The target was redox-active disulfide protein 2, a bacterial protein, shown here as a sequence that may represent just one domain.

Target sequence: MLIEVFGPGCAKCETLLRNAKAAVEQSGGDHAVVKISDYAAMAARGILSTPALAIDGQLKFQGKVASPTEILDLIKA

The binding site centered on a helical stretch of the target (Y39, A40, M42, A43, A44) and the loop after it (G46, I47, L48, S49, T50), with P8, C10, K12, Q62 and G63 completing the surface. The starting design was an 87-residue minibinder that met this site with its first two helices.

Starting binder: PSEEEKRREAKRAMKDAIRRGEEIFENMPMDDEDKKNNIMLVAAKLMIELKKIGDYEKAKEIDKIAKKYVKLKKYRKALKEMKKALQ

Predicted starting complex, target first:
Amino acid sequence: MLIEVFGPGCAKCETLLRNAKAAVEQSGGDHAVVKISDYAAMAARGILSTPALAIDGQLKFQGKVASPTEILDLIKA
Amino acid sequence: PSEEEKRREAKRAMKDAIRRGEEIFENMPMDDEDKKNNIMLVAAKLMIELKKIGDYEKAKEIDKIAKKYVKLKKYRKALKEMKKALQ
């Protein structure tokens, strides 16, 4: 599955990216994690608060830093 | 859809983006970086909608307003000035 982390290079955004990578490692699956930092791309997705995370193109949350456990739960759902 | 209908849809989307941006700003605790990102995202959404209806000059104006007031750390002013520019 594809995990998209949205953020324009902020500290919270880097934390979310690290947490997403940890969740993928913990899942044992072969999942991709990418970062998207372009404001226009984020706005086109309806994002007005960062950081944000999507899984397989579906926005899961915006405006918070989810823990690795929270992200792992979203991966397993 | 007619050109008039497209303009009405874009105006609604822009008003909604401003309203949502104001609600986030008033109702969420944010540091300076969060505030900057909120303004830049609202501006990006406005520019998308303006470009859809061919108003590239207004899109440039929105970009300038957002960057100016973000640099001055006057985030509420940025929202007010972008809203005023759309009227």
């Amino acid at each position: 599955m594809l995990i998209e982390v949205f953020g324009p290079g902020c500290a919270k955004c880097e934390t979310l990216l690290r947490n997403a990578k940890a969740a993928v490692e913990q899942s044992g699956g072969d999942h991709a994690v990418v970062k998207i930092s372009d404001y226009a791309a984020m706005a086109a997705r309806g994002i007005l608060s960062t950081p944000a995370l999507a899984i397989d193109g579906q926005l899961k949350f915006q405006g918070k830093v989810a823990s690795p456990t929270e992200i792992l739960d979203l991966i397993k759902a | 859809p007619s050109e008039e209908e497209k303009r009405r849809e874009a105006k609604r989307a822009m008003k909604d983006a401003i309203r949502r941006g104001e609600e986030i700003f008033e109702n969420m605790p944010m540091d300076d970086e969060d505030k900057k990102n909120n303004i830049m995202l609202v501006a990006a959404k406005l520019m998308i909608e303006l470009k859809k209806i061919g108003d590239y000059e207004k899109a440039k104006e929105i970009d300038k307003i957002a960057k100016k007031y973000v640099k001055l750390k006057k985030y509420r002013k940025a929202l007010k000035e972008m809203k005023k520019a759309l009227q």

Each mutant carried substitutions in the binder and was compared with the reference, meaning the best design up to that point. All structures and effects came from computation, with nothing measured in an experiment.

The M28->N/N37->Y/N38->V/L41->Y form of the binder was predicted to grip the target far less tightly. In the starting design, N37 hydrogen-bonded to target Y39 and T50, N38 bonded to the backbone of target L48, and L41 lay against target Y39, M42 and L48. M28 only grazed the site. The mutant could not be placed reliably, and the start remained the reference.

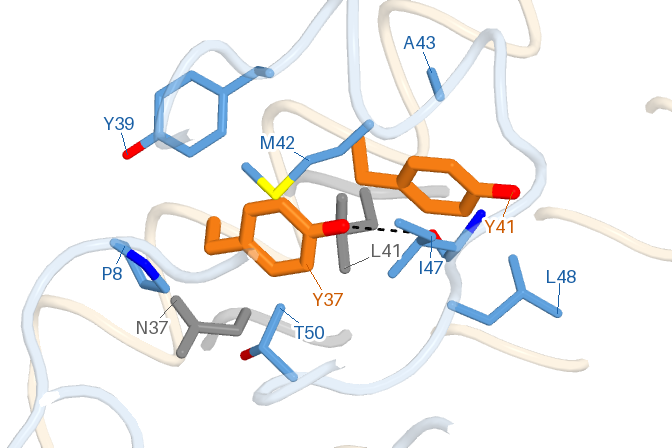
N37->Y and L41->Y near target P8, Y39, M42 and L48, with old side chains in gray, new ones in orange and target residues in blue. Only one of the repeated predictions is pictured each time, with dashes for its possible hydrogen bonds; some don't hold up in repeat predictions, and the text doesn't count them.

Following N37->H, the modelled complex was about equally stable. Histidine kept the contact with target P8 and the hydrogen bond to Y39, and traded the bond to T50 for packing against the Y39 side chain. Binder I24 and M28 also picked up contacts with target S49 and G63, respectively. With no net gain, the substitution was set aside.

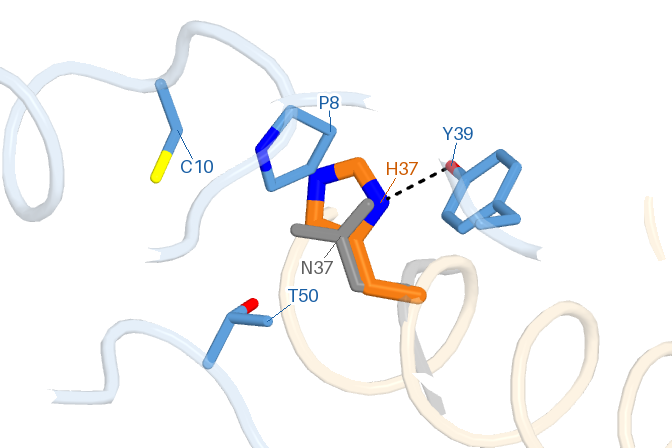
N37->H beside target P8, C10, Y39 and T50.

Following E22->K/F25->L/M28->Q/N37->H, predicted binding was enhanced, and this mutant became the reference. Binder positions 22 and 25 made no lasting target contact before or after, and Q28 brushed target S49 much as methionine had. H37 touched target P8 and hydrogen-bonded to Y39, while binder I24 gained packing against S49. Since N37->H alone had been neutral and had brought that same I24 contact, the contacts did not explain the gain.

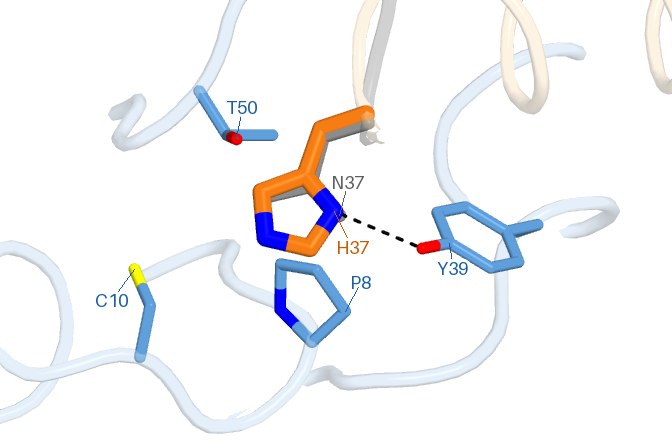
N37->H with target P8, C10, Y39 and T50 around it.

The K11->R form was predicted to grip the target about as tightly as the reference. The swap preserved a positive charge on the binder's first helix, where neither side chain had a steady hold on the target. It was not kept.

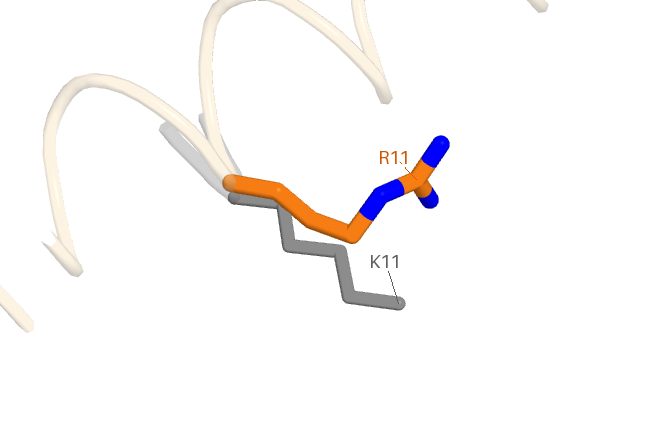
K11->R, with no target residue near enough to draw.

Following K36->L/M40->F/L41->N/A44->Y, the complex was predicted to be far less stable. All these binder positions had faced target Y39, although K36 only skimmed it, and L41 had also reached target M42, I47 and L48. No credible bound structure emerged. Crowding Y39 with new rings while placing a polar amide in a greasy patch may have been responsible, but the effects could not be separated.

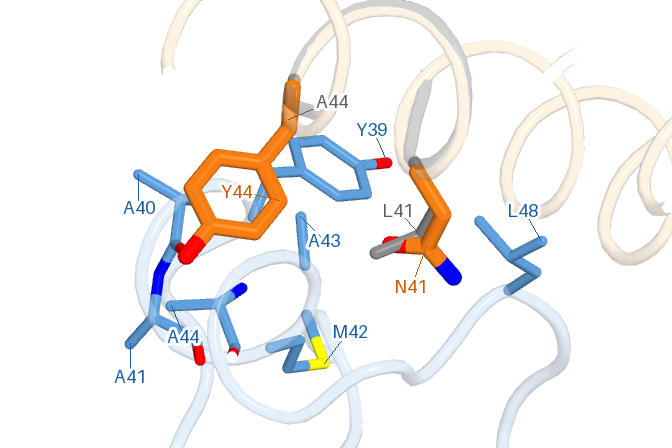
L41->N and A44->Y laid onto the earlier design's pose, near target Y39, M42, A43 and L48.

Following H37->Q/L41->I/A44->I/I48->V, computed binding was sharply reduced. Binder H37, L41 and A44 had all engaged target Y39, while binder I48 covered target A40, A43 and A44. The mutant had no dependable pose. Its new side chains were mostly still hydrophobic, which suggested that shape mattered too: isoleucine branches closer to the backbone than leucine, and valine has less reach than isoleucine.

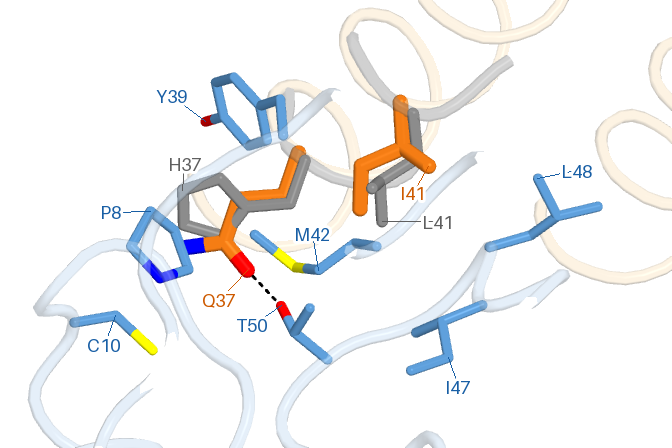
L41->I and H37->Q near target P8, Y39, M42, I47 and L48.

The Q28->Y/M40->W/L41->H/K45->N form was expected to grip the target much less tightly. Binder Q28 and K45 had been at the fringe, grazing target S49 and A43, whereas binder M40 and L41 had both rested on target Y39. With the new complex too uncertain to read, a bulky tryptophan and a polar histidine at those central positions were plausible, but unproven, causes.

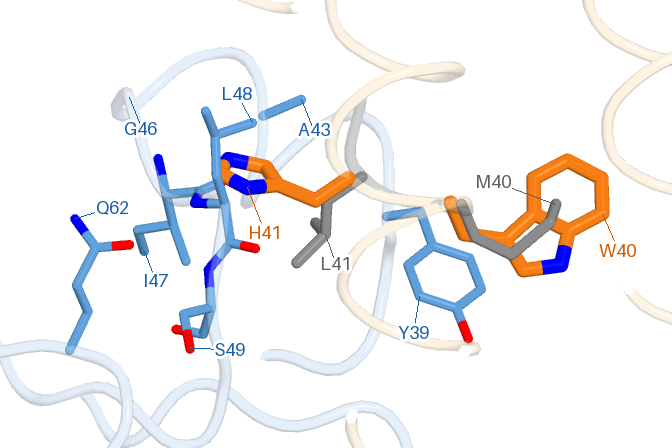
L41->H and M40->W laid onto the earlier design's pose, near target Y39, A43, I47 and L48.

Following R20->Y/Q28->M/H37->M/A44->L, the modelled complex was far less stable. Binder R20 had lain against target L48, and binder A44 against target Y39. Methionine at 37 could not replace the histidine's hydrogen bond to Y39, while Q28->M merely restored a starting residue. No trustworthy pose was found, so a more hydrophobic face was evidently not enough.

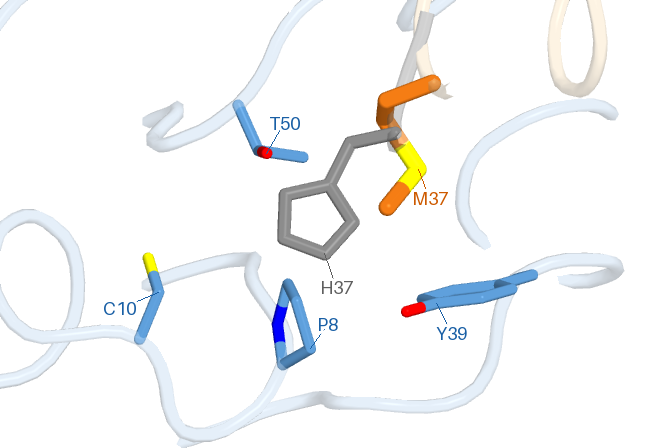
H37->M beside target P8, C10, Y39 and T50.

Following R20->H/E33->G/L41->Y/V42->Y, predicted binding was greatly reduced. Binder R20, L41 and, faintly, V42 had surrounded target L48, and binder E33 had touched target C10. The mutant could not be positioned with confidence. Adjacent tyrosines may have overfilled the space around L48, and glycine may have loosened the second helix.

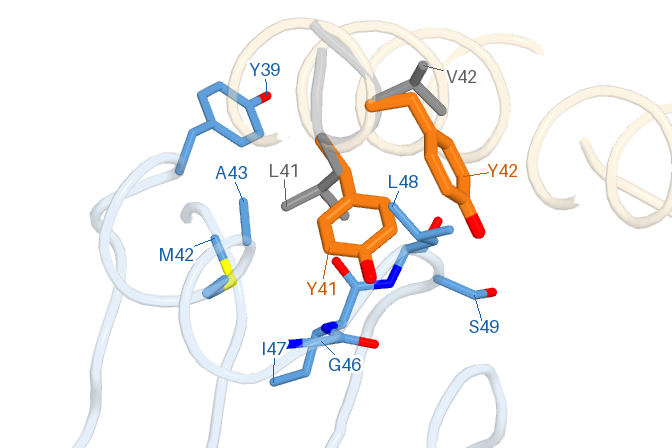
L41->Y and V42->Y laid onto the earlier design's pose, near target Y39, M42, I47 and L48.

The N38->T form was predicted to grip the target more tightly, and it became the reference. Threonine preserved the hydrogen bond that asparagine had made to the backbone of target L48. Binder V42 now packed against L48 as well, while binder E33 slipped away from target C10. As the only change, N38->T accounted for the gain, perhaps because a shorter polar side chain let the helix settle closer to the target loop.

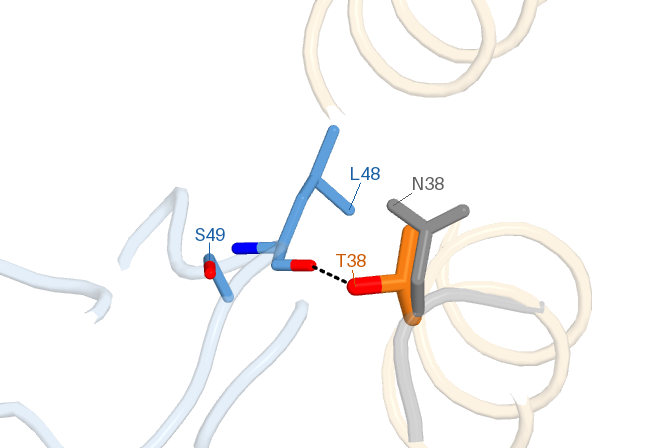
N38->T next to target L48 and S49.

Following L41->Y, the complex was predicted to be far less stable. Leucine had nestled among target Y39, M42, I47 and L48, and with tyrosine there was no convincing bound pose. This substitution had appeared before in combinations, but here it was enough by itself. A long, rigid ring with a polar tip probably could not fit the space leucine occupied.

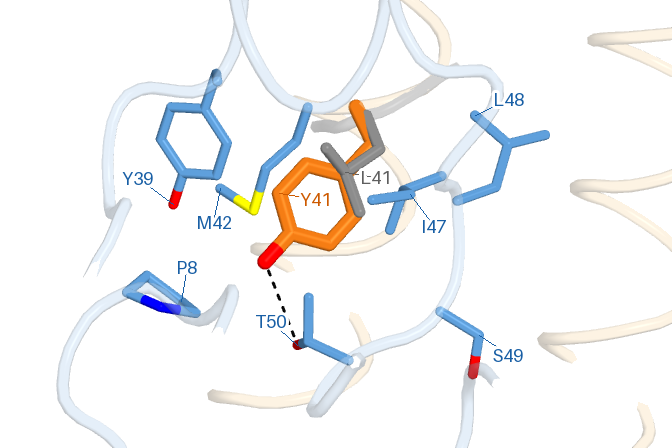
L41->Y among target Y39, M42, I47 and L48.

Following E23->S, computed binding was essentially unaltered. Neither glutamate nor serine at this position on the binder's first helix made a persistent target contact, so removing the charge had little to act on. The reference kept E23.

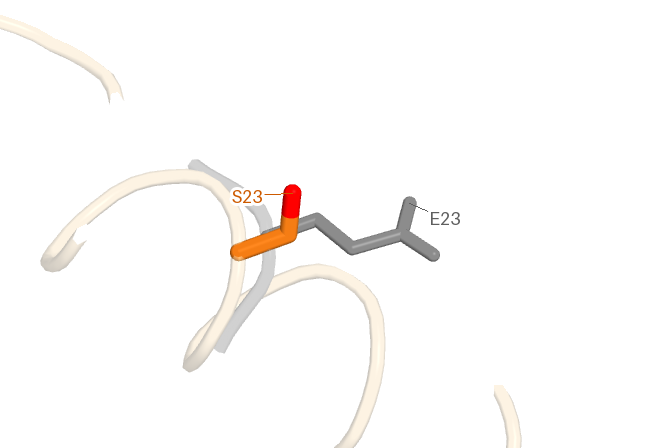
E23->S, with no target residue close enough to show.

The H37->N form was predicted to grip the target just about as tightly. In the current reference, H37 packed against target P8 and Y39. Asparagine did the same and added a hydrogen bond to Y39, and binder E33 regained its contact with target C10. The additions brought no clear benefit, so H37 stayed. The two residues had now proved interchangeable in both directions.

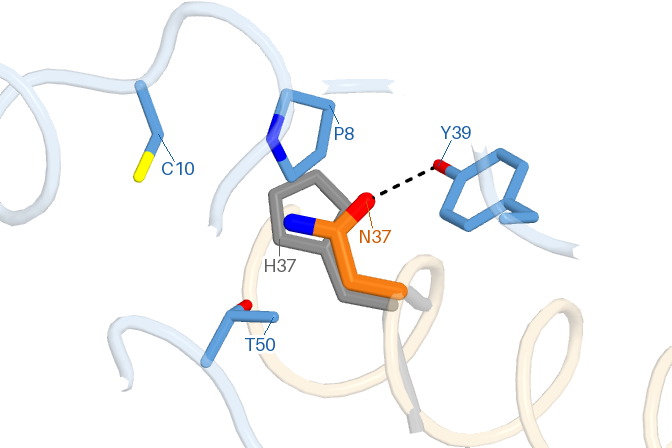
H37->N beside target P8, C10, Y39 and T50.

Following L41->R, the modelled complex was far less stable. The leucine's packing against target Y39, M42, I47 and L48 gave way to a model with no reliable binding arrangement. Arginine is long and charged, and this largely nonpolar patch likely offered nothing to compensate for taking that charge out of water.

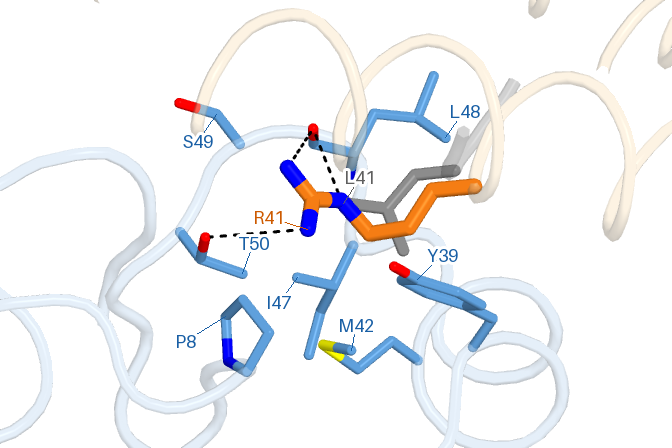
L41->R among target Y39, M42, I47 and L48.

Following G21->L/H37->R/L41->I/V42->Q, predicted binding was strongly reduced. Binder G21 had just reached target L48, V42 and L41 had packed against it, and H37 had sat against target P8 and Y39. The mutant's placement was unresolved. Added bulk at 21 and polarity at 42 could have disturbed the fit around L48, though the changes at 37 and 41 were equally possible causes.

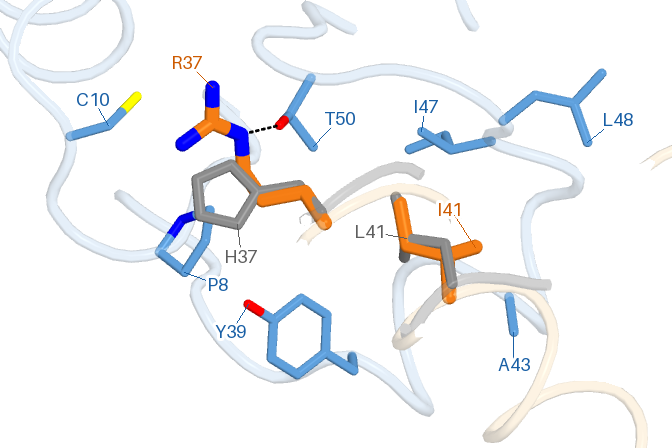
L41->I and H37->R near target P8, Y39, I47 and L48.

The A13->E form was expected to grip the target about as tightly as the reference. Binder position 13 had no stable target contact with either alanine or glutamate, so the new negative charge apparently went unnoticed at the interface. It was not carried forward.

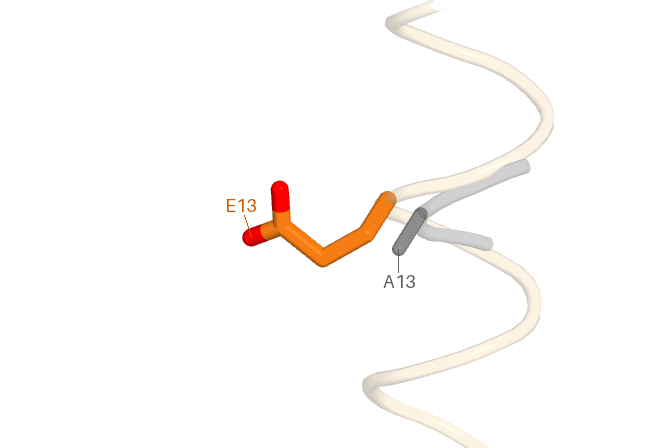
A13->E, with no target residue within drawing distance.

Following I24->T/E33->G/D34->N/A44->H, the complex was predicted to be far less stable. Binder I24 had packed against target L48 and S49, but threonine only grazed S49. Neutral N34 lost the salt bridge to target K12, and G33 gave up a faint contact with target C10. Binder H44 still touched target Y39 and added A40. Elsewhere, binder R20 and T38 lost their hydrogen bonds to the backbone of target G46 and L48, and L41 lost target I47. Together, the changes seemed to loosen the hold on the whole loop.

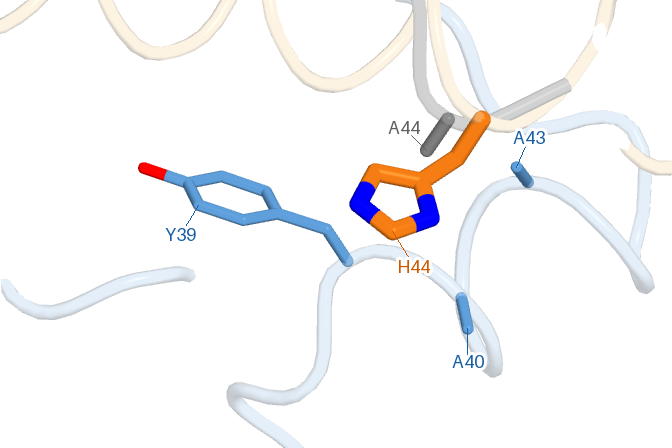
A44->H beside target Y39, A40 and A43.

Following K11->R, now made in the reference containing T38, computed binding was again about unaltered. Neither lysine nor arginine engaged the target consistently, and K11 was retained.

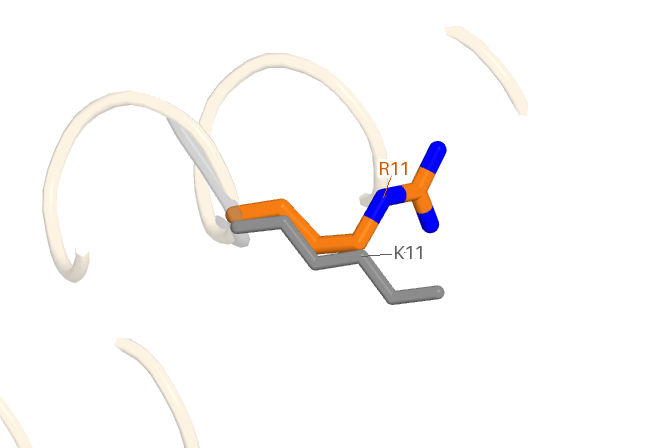
K11->R, without any target residue close enough to be drawn.

The best design overall was the start plus E22->K/F25->L/M28->Q/N37->H/N38->T. It was predicted to bind far better than the starting design, with a confidently modelled interface in which binder Q28 also hydrogen-bonded to target S49.

Final binder: PSEEEKRREAKRAMKDAIRRGKEILENQPMDDEDKKHTIMLVAAKLMIELKKIGDYEKAKEIDKIAKKYVKLKKYRKALKEMKKALQ

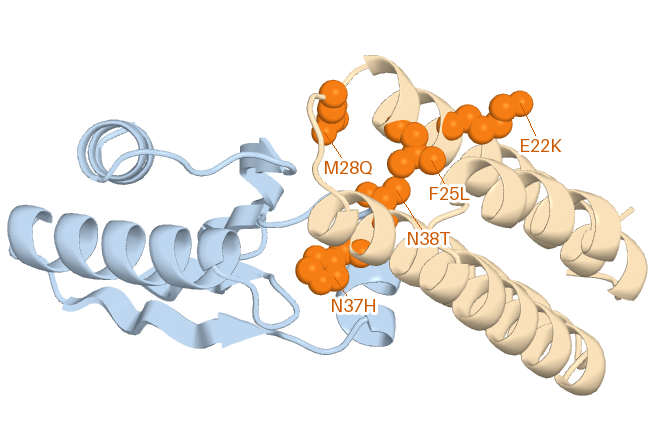
The whole final complex, with the target in pale blue, the binder in pale orange and side chains that differ from the start as orange spheres.

Taken together, the predictions favored a close hydrophobic fit around target Y39 and L48, centered on leucine at binder position 41. Tyrosine or arginine there was enough to lose the modelled complex, and isoleucine, asparagine and histidine appeared only in combinations that fared badly. Around that leucine, the favored binder placed M40 and a small A44 against target Y39, I24 and V42 against target L48, and I48 over the target's alanines at 40, 43 and 44. These supporting residues were changed only in groups, so their individual requirements were less certain.

At the edges, the predictions favored polar side chains with specific partners: threonine at binder 38 bonding to the backbone of target L48, arginine at 20 reaching the backbone of target G46, and aspartate at 34 pairing with target K12. Of these, only the threonine was tested alone. Histidine and asparagine served equally at binder 37, beside target P8 and Y39, and the changes tried at binder 11, 13 and 23 made little difference. What the models argued against was extra bulk or charge at position 41, and reshaping several contact residues at once around target Y39 and L48.